# Side-chain changes in a minibinder against a WYL domain protein

The target, all or part of a WYL domain-containing protein from Chlamydiota: MLKILELFSTLRMRWYYPVSLPADISLALGIDLPQKKIAFEDLMRFLISPKIRPKRLKRFMPREKAEAVFNGAVRKDVFAYNSVYSYYFRNGWLEFILQFDNKSRLRRIYVQHKDIYQDDGVEINLNTLSA

The starting minibinder, 94 residues long: GVRYLFDILEYLIRRLSAGEEFSREYLKDAIERVKRFRDANPGNLFIKDTADMLIRAIEKELAFGDGGFLKRLRIVYHVYREFIEDDGLESDLQ

Computed backbone of the complex, before any changes:
Amino acid sequence: MLKILELFSTLRMRWYYPVSLPADISLALGIDLPQKKIAFEDLMRFLISPKIRPKRLKRFMPREKAEAVFNGAVRKDVFAYNSVYSYYFRNGWLEFILQFDNKSRLRRIYVQHKDIYQDDGVEINLNTLSA
Amino acid sequence: GVRYLFDILEYLIRRLSAGEEFSREYLKDAIERVKRFRDANPGNLFIKDTADMLIRAIEKELAFGDGGFLKRLRIVYHVYREFIEDDGLESDLQ
Repeated sequence: MLKILELFSTLRMRWYYPVSLPADISLALGIDLPQKKIAFEDLMRFLISPKIRPKRLKRFMPREKAEAVFNGAVRKDVFAYNSVYSYYFRNGWLEFILQFDNKSRLRRIYVQHKDIYQDDGVEINLNTLSA
Repeated sequence: GVRYLFDILEYLIRRLSAGEEFSREYLKDAIERVKRFRDANPGNLFIKDTADMLIRAIEKELAFGDGGFLKRLRIVYHVYREFIEDDGLESDLQ
């Protein structure tokens, strides 16, 4: 049996896309966890909740600080007005889209996954300023 | 202008929404067409940003199709359409 395709698949998995852990993402964002281990579905429920405000992200924070929150992403795509940080899961990519204003400050952040039914992604609500 | 990129996005979204699939050869050609358009507009940051996001979306499908291609294209379309609608980002096209 030729194993060339299996070899390339194994090398591809090892080289490109380590599987992410939901708890690491919630910790990086500063989302309080009800328990130490959470499933992907739990992480998703928190991310799409309108009541969640990640402690590590604020509207209008400097771009560099916002992007550093996502240092653990397995793929990082940085463009002029947007950055995309991707985490690999067996049930698909979890992607964060960071949108910046003309002064390089975090304006909005969206989360996207194939199982999110909203076609336009889900905007994660951010605290803006300390009152 | 940037309408060319939105036309490509709308075409891909329409065909995928109808349950159609694209060959790898078609998607590779689409990437090259988008790159040529981007490179023909080198001073336009909005065109560059939109083109690069579209290229990323197609490249991710080619490298690892996870069933998320349609939604990935839709959020690209939404994010950049919002930019046009919300402010003078079109002035950055000059």

The binder lays helices 3 and 4 across the target's strands and adjoining loops. Helix 3 meets target residues F79, A80, Y81 and N82. Helix 4 runs past target R108, Y110 and Q112 and the loop carrying K114, D119 and D120. Both helices form salt bridges to target E95.

Every structure and effect on binding described here is computed by a model, not measured. Each design is made from, and compared with, the current lead, which at first is the starting sequence.

## D66R

What happens when aspartate in the loop between helices 3 and 4 becomes arginine?

Result: D66R is expected to hurt binding, and the current lead stays. Aspartate rests against target G92 and hydrogen-bonds to the backbone of W93, whereas arginine only grazes target K114. Losing that loop anchor probably outweighs the packing gained elsewhere.

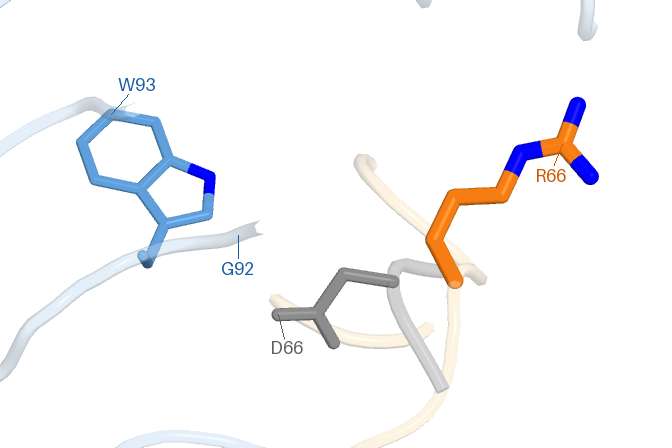
D66R near target G92 and W93, with the old side chain gray, the new one orange and target residues blue. Here and below, any dashes link polar atoms that lie close in one sampled model; the text follows the consensus of the predictions, so the two can differ.

## D49N

Does it matter whether position 49, in helix 3, carries an acid or an amide?

Result: D49N is predicted to strengthen binding greatly and becomes the current lead. Both residues hydrogen-bond to the backbone of target A80 and Y81 and to N82, but asparagine also reaches the backbone of N82. Its amide can donate hydrogen bonds as well as accept them, and costs less to bury than a charge, which may suit this stretch of backbone. The gain comes despite binder Y80 losing its hydrogen bond to target N82.

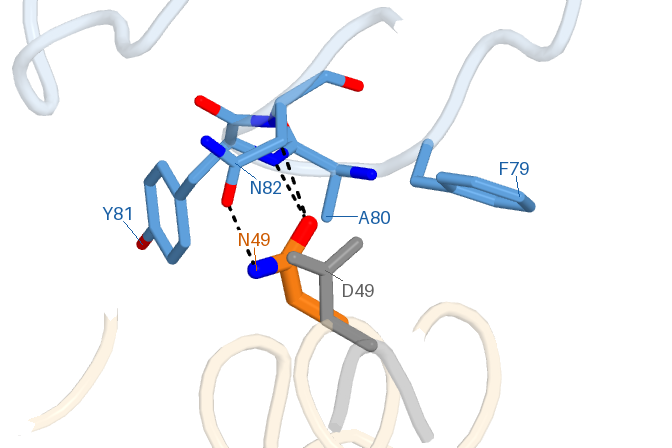
D49N beside target F79, A80, Y81 and N82.

## E82W

What if a glutamate in helix 4 gives way to tryptophan?

Result: E82W leaves predicted binding about the same and is not kept. Glutamate forms a salt bridge with target R108, while tryptophan lies against Q99, R107 and R108. Broader packing seems to offset the lost charge pair.

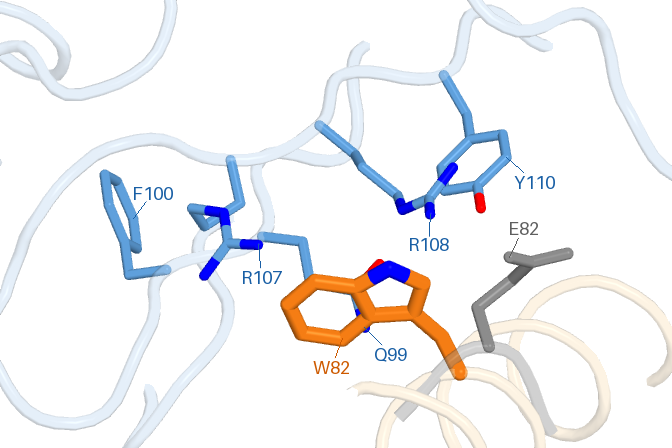
E82W with target Q99, R107, R108 and Y110.

## D66Y

How does tyrosine fare in the binder's loop?

Result: D66Y is about as likely to bind as the current lead, by the model, so aspartate stays. Tyrosine gives up the backbone hydrogen bond to target W93, but touches M13, R75 and W93 and hydrogen-bonds to R75. Unlike arginine, it appears to replace the anchor it removes.

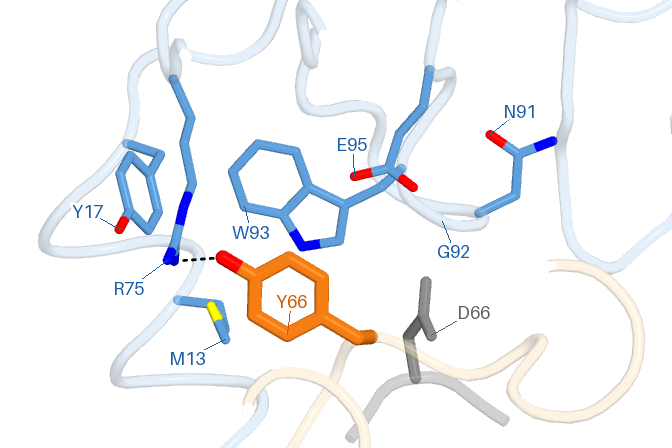
D66Y among target M13, R75, G92 and W93.

## L45I

Does moving a side-chain branch in helix 3 make a difference?

Result: L45I has little predicted effect and is set aside. Leucine and isoleucine both sit against target A80 and Y81, suggesting that either hydrophobic shape serves here.

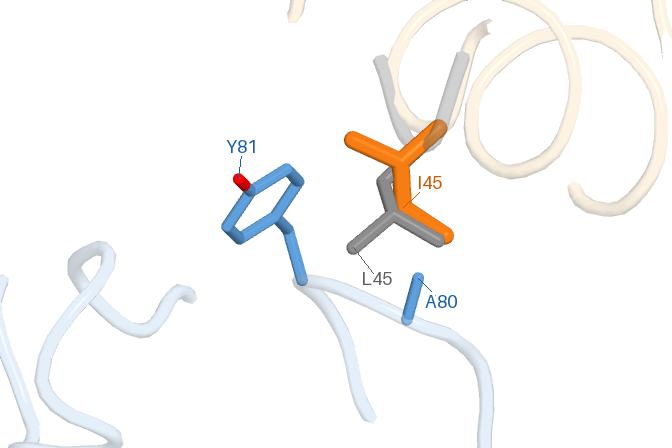
L45I next to target A80 and Y81.

## D52T

What follows when aspartate 52, in helix 3, becomes threonine?

Result: D52T is a far poorer predicted binder and is dropped. Aspartate leans on target F79. With threonine, the model cannot place the binder reliably, so there are no trustworthy new contacts to explain the decline.

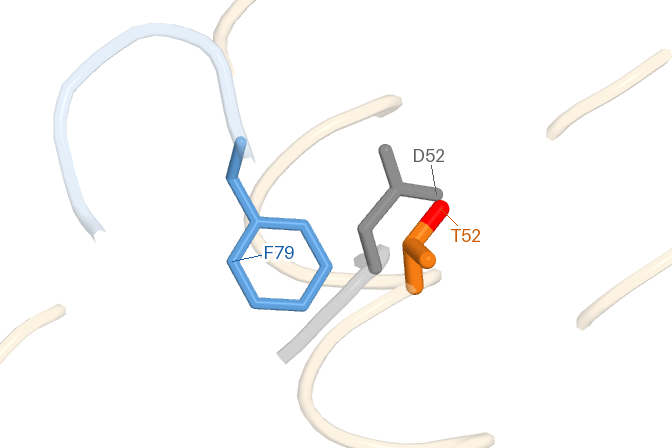
D52T and target F79.

## M53W

What does tryptophan do in place of the neighbouring methionine?

Result: M53W is predicted to boost binding and joins D49N in the current lead. Methionine touches target F79 and N82; tryptophan keeps these and extends to V84 and I97. Its broad ring plausibly covers this largely hydrophobic patch more fully. Charge pairs also shift, as binder K60 gains a salt bridge to target D77 and binder R56 loses one to target E95.

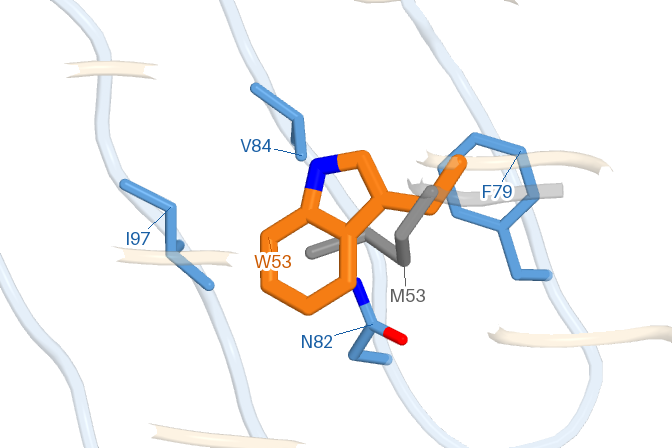
M53W with target F79, N82, V84 and I97.

## E82H

How does histidine compare with glutamate at position 82 of helix 4?

Result: E82H is expected neither to help nor to hurt, and glutamate remains. The salt bridge to target R108 and the hydrogen bond to Y110 go, but histidine still lies against R108 and hydrogen-bonds to it, which may compensate.

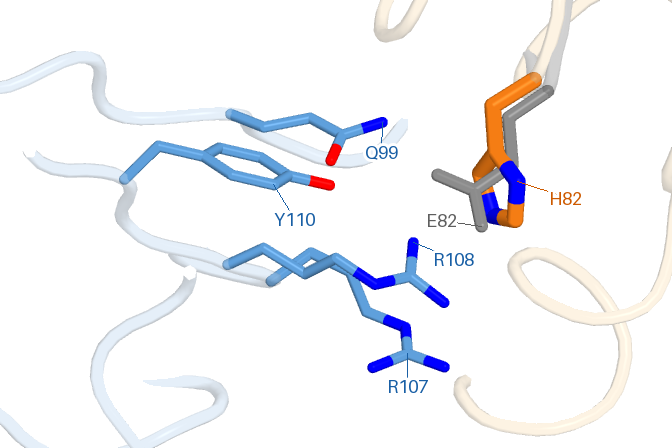
E82H near target Q99, R107, R108 and Y110.

## G68M

What happens when a glycine in helix 4 becomes methionine?

Result: G68M makes a better predicted binder and is carried forward in the current lead. Glycine scarcely reaches target K114, while methionine settles against Q112, H113 and K114. Nearby, binder K71 gains contacts with target H113 and D119, although binder R74 loses its salt bridge to D119. The added packing is a likely cause of the gain, and methionine also favors a helix more than glycine does.

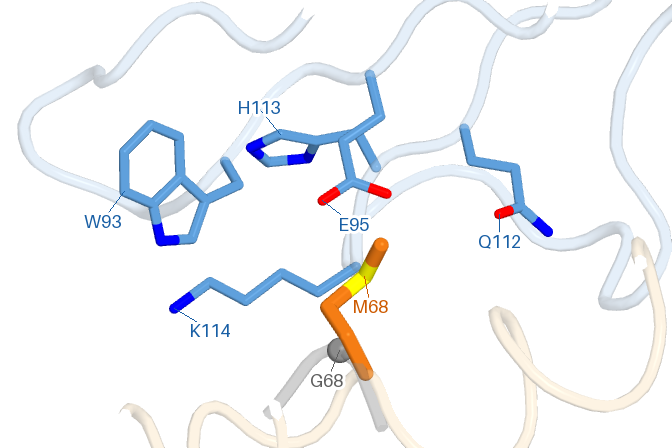
G68M alongside target Q112, H113 and K114.

## K60R

Does the kind of positive side chain matter at position 60 in helix 3?

Result: K60R leaves modelled binding essentially level, so lysine stays. Both form salt bridges with target D77 and E95. Arginine adds a hydrogen bond to target S86, but comes close to the positive R75, and binder F64 loses its contacts with target R75 and W93. These effects may cancel.

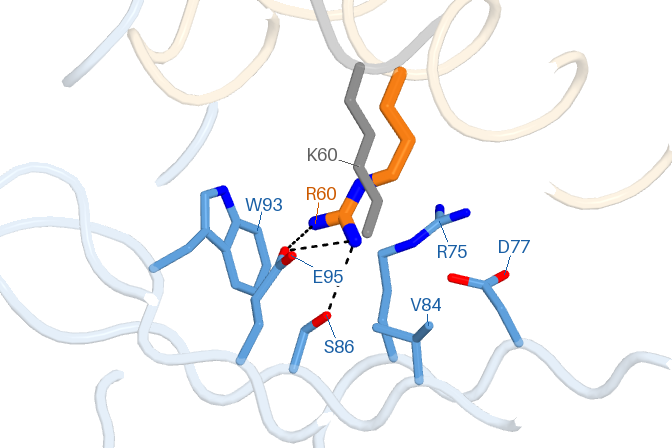
K60R among target R75, D77, S86 and E95.

## R74H

What if histidine replaces the helix 4 arginine facing the target's acidic loop?

Result: R74H makes no clear difference to predicted binding and is not adopted. Either residue rests against target D119 and D120. Arginine forms no salt bridge here in the current lead, so there may be little to lose with its charge.

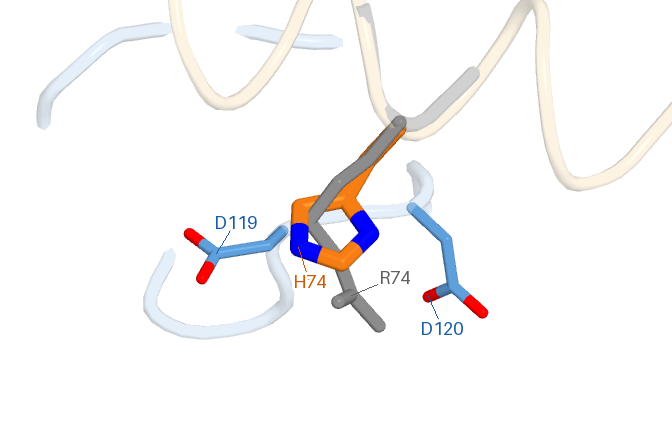
R74H beside target D119 and D120.

## W53M

With binder M68 in place, what does returning position 53 to methionine do?

Result: W53M is a comparable predicted binder, and the current lead keeps tryptophan. Methionine holds on to target F79 and N82 but loses V84 and I97. Tryptophan's earlier advantage may therefore depend on the rest of the interface; the contacts do not explain why the reversal costs so little.

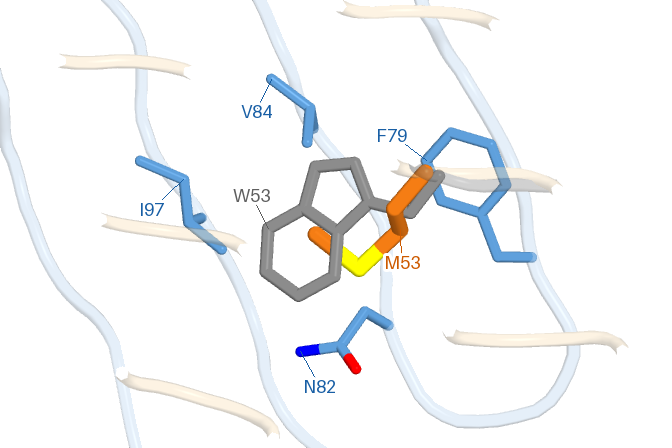
W53M with target F79, N82, V84 and I97.

## I75M

How does a flexible methionine compare with a branched isoleucine in helix 4?

Result: I75M scarcely alters expected binding, and isoleucine is retained. Both contact target I97, Y110 and Q112, so this surface seems to accept either nonpolar side chain.

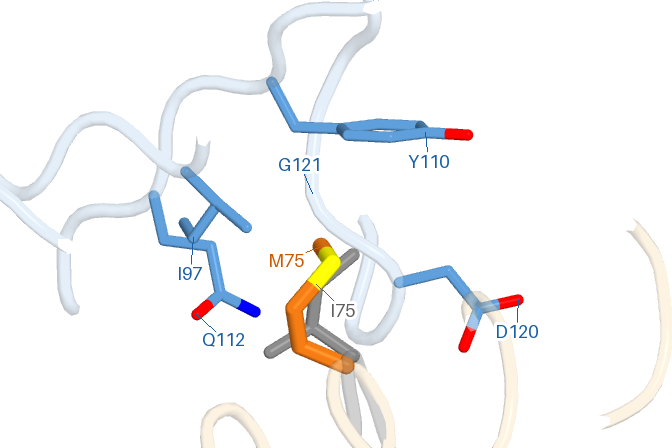
I75M against target I97, Y110 and Q112.

## D87N

What comes of swapping acid for amide farther along helix 4?

Result: D87N is predicted to be neutral and is left behind. Neither residue makes lasting contact with the target. The chemistry matches D49N, but here the amide apparently has no partner across the interface.

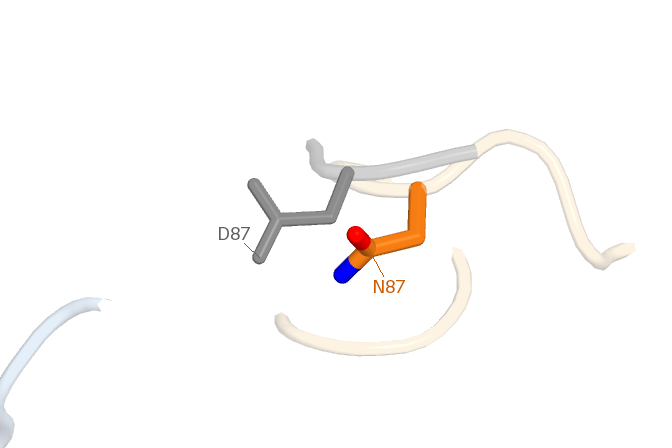
D87N, with no target residue near enough to show.

## E82K

What happens if the charge at binder position 82 is reversed?

Result: E82K is neither clearly more nor less likely to bind, by the model, and is not kept. Lysine touches target R108 but gives up the salt bridge to it and the hydrogen bond to Y110. A new salt bridge between binder R74 and target D120 may compensate, though the similar outcomes with tryptophan and histidine suggest that the original pair is dispensable.

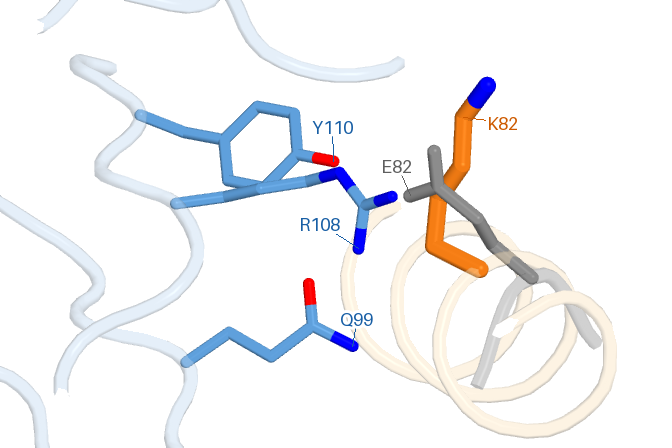
E82K near target Q99, R108 and Y110.

## D52I

How does isoleucine fare at position 52 in helix 3?

Result: D52I leaves predicted binding much as it is, so aspartate stays. Both residues lie against target F79. Isoleucine, like threonine, is uncharged and branched near the backbone, so neither property alone accounts for the D52T outcome. The two changes are also made in different leads, which limits the comparison.

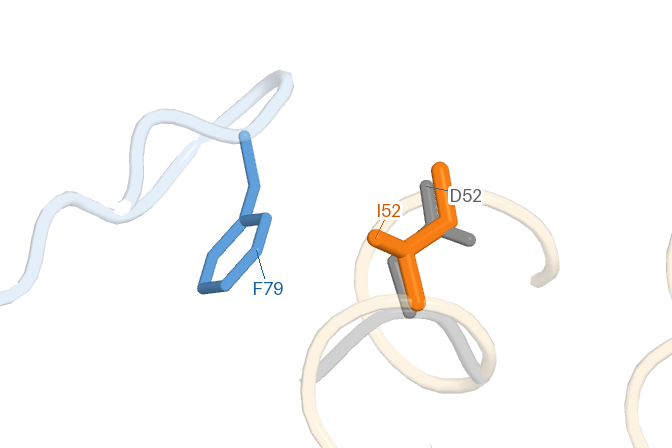
D52I and target F79.

## The final design

The best design overall combines D49N, M53W and G68M. It is a far better predicted binder than the start, and the model is confident in its interface.

Its sequence: GVRYLFDILEYLIRRLSAGEEFSREYLKDAIERVKRFRDANPGNLFIKNTADWLIRAIEKELAFGDGMFLKRLRIVYHVYREFIEDDGLESDLQ

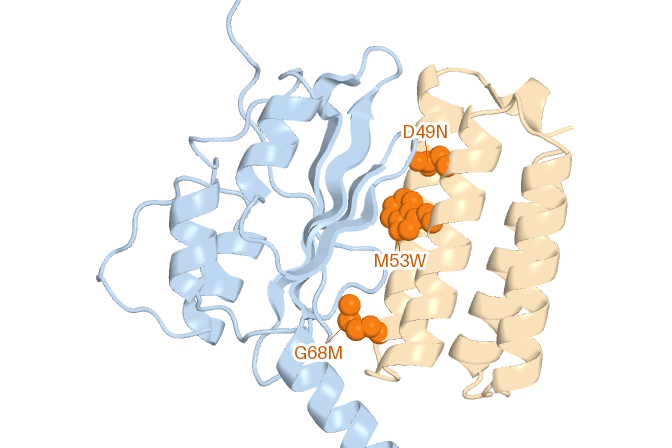
The final complex, with the target pale blue, the binder pale orange and the side chains changed by D49N, M53W and G68M as orange spheres.

## What does this target want from a binder?

Above all, the predictions favor asparagine over aspartate at binder position 49, where a neutral amide hydrogen-bonds to the target backbone from A80 to N82. They also favor methionine over glycine at 68, reaching target Q112, H113 and K114. At 53 they favor a large hydrophobic side chain over target F79: tryptophan extends to V84 and I97, although methionine does about as well once binder M68 is present.

Around these positions, the modelled interface keeps positive side chains at binder 60 and 72 facing target E95, with 60 also reaching D77. Nonpolar side chains at binder 45, 64 and 75 cover target Y81, W93 and I97 respectively. Binder positions 74, 82 and 87 tolerate the changes tried without a predicted gain.

The predictions argue against arginine at binder position 66, which removes the loop's hold on the target and offers little in return. They also argue against threonine at 52, for reasons the contacts leave open.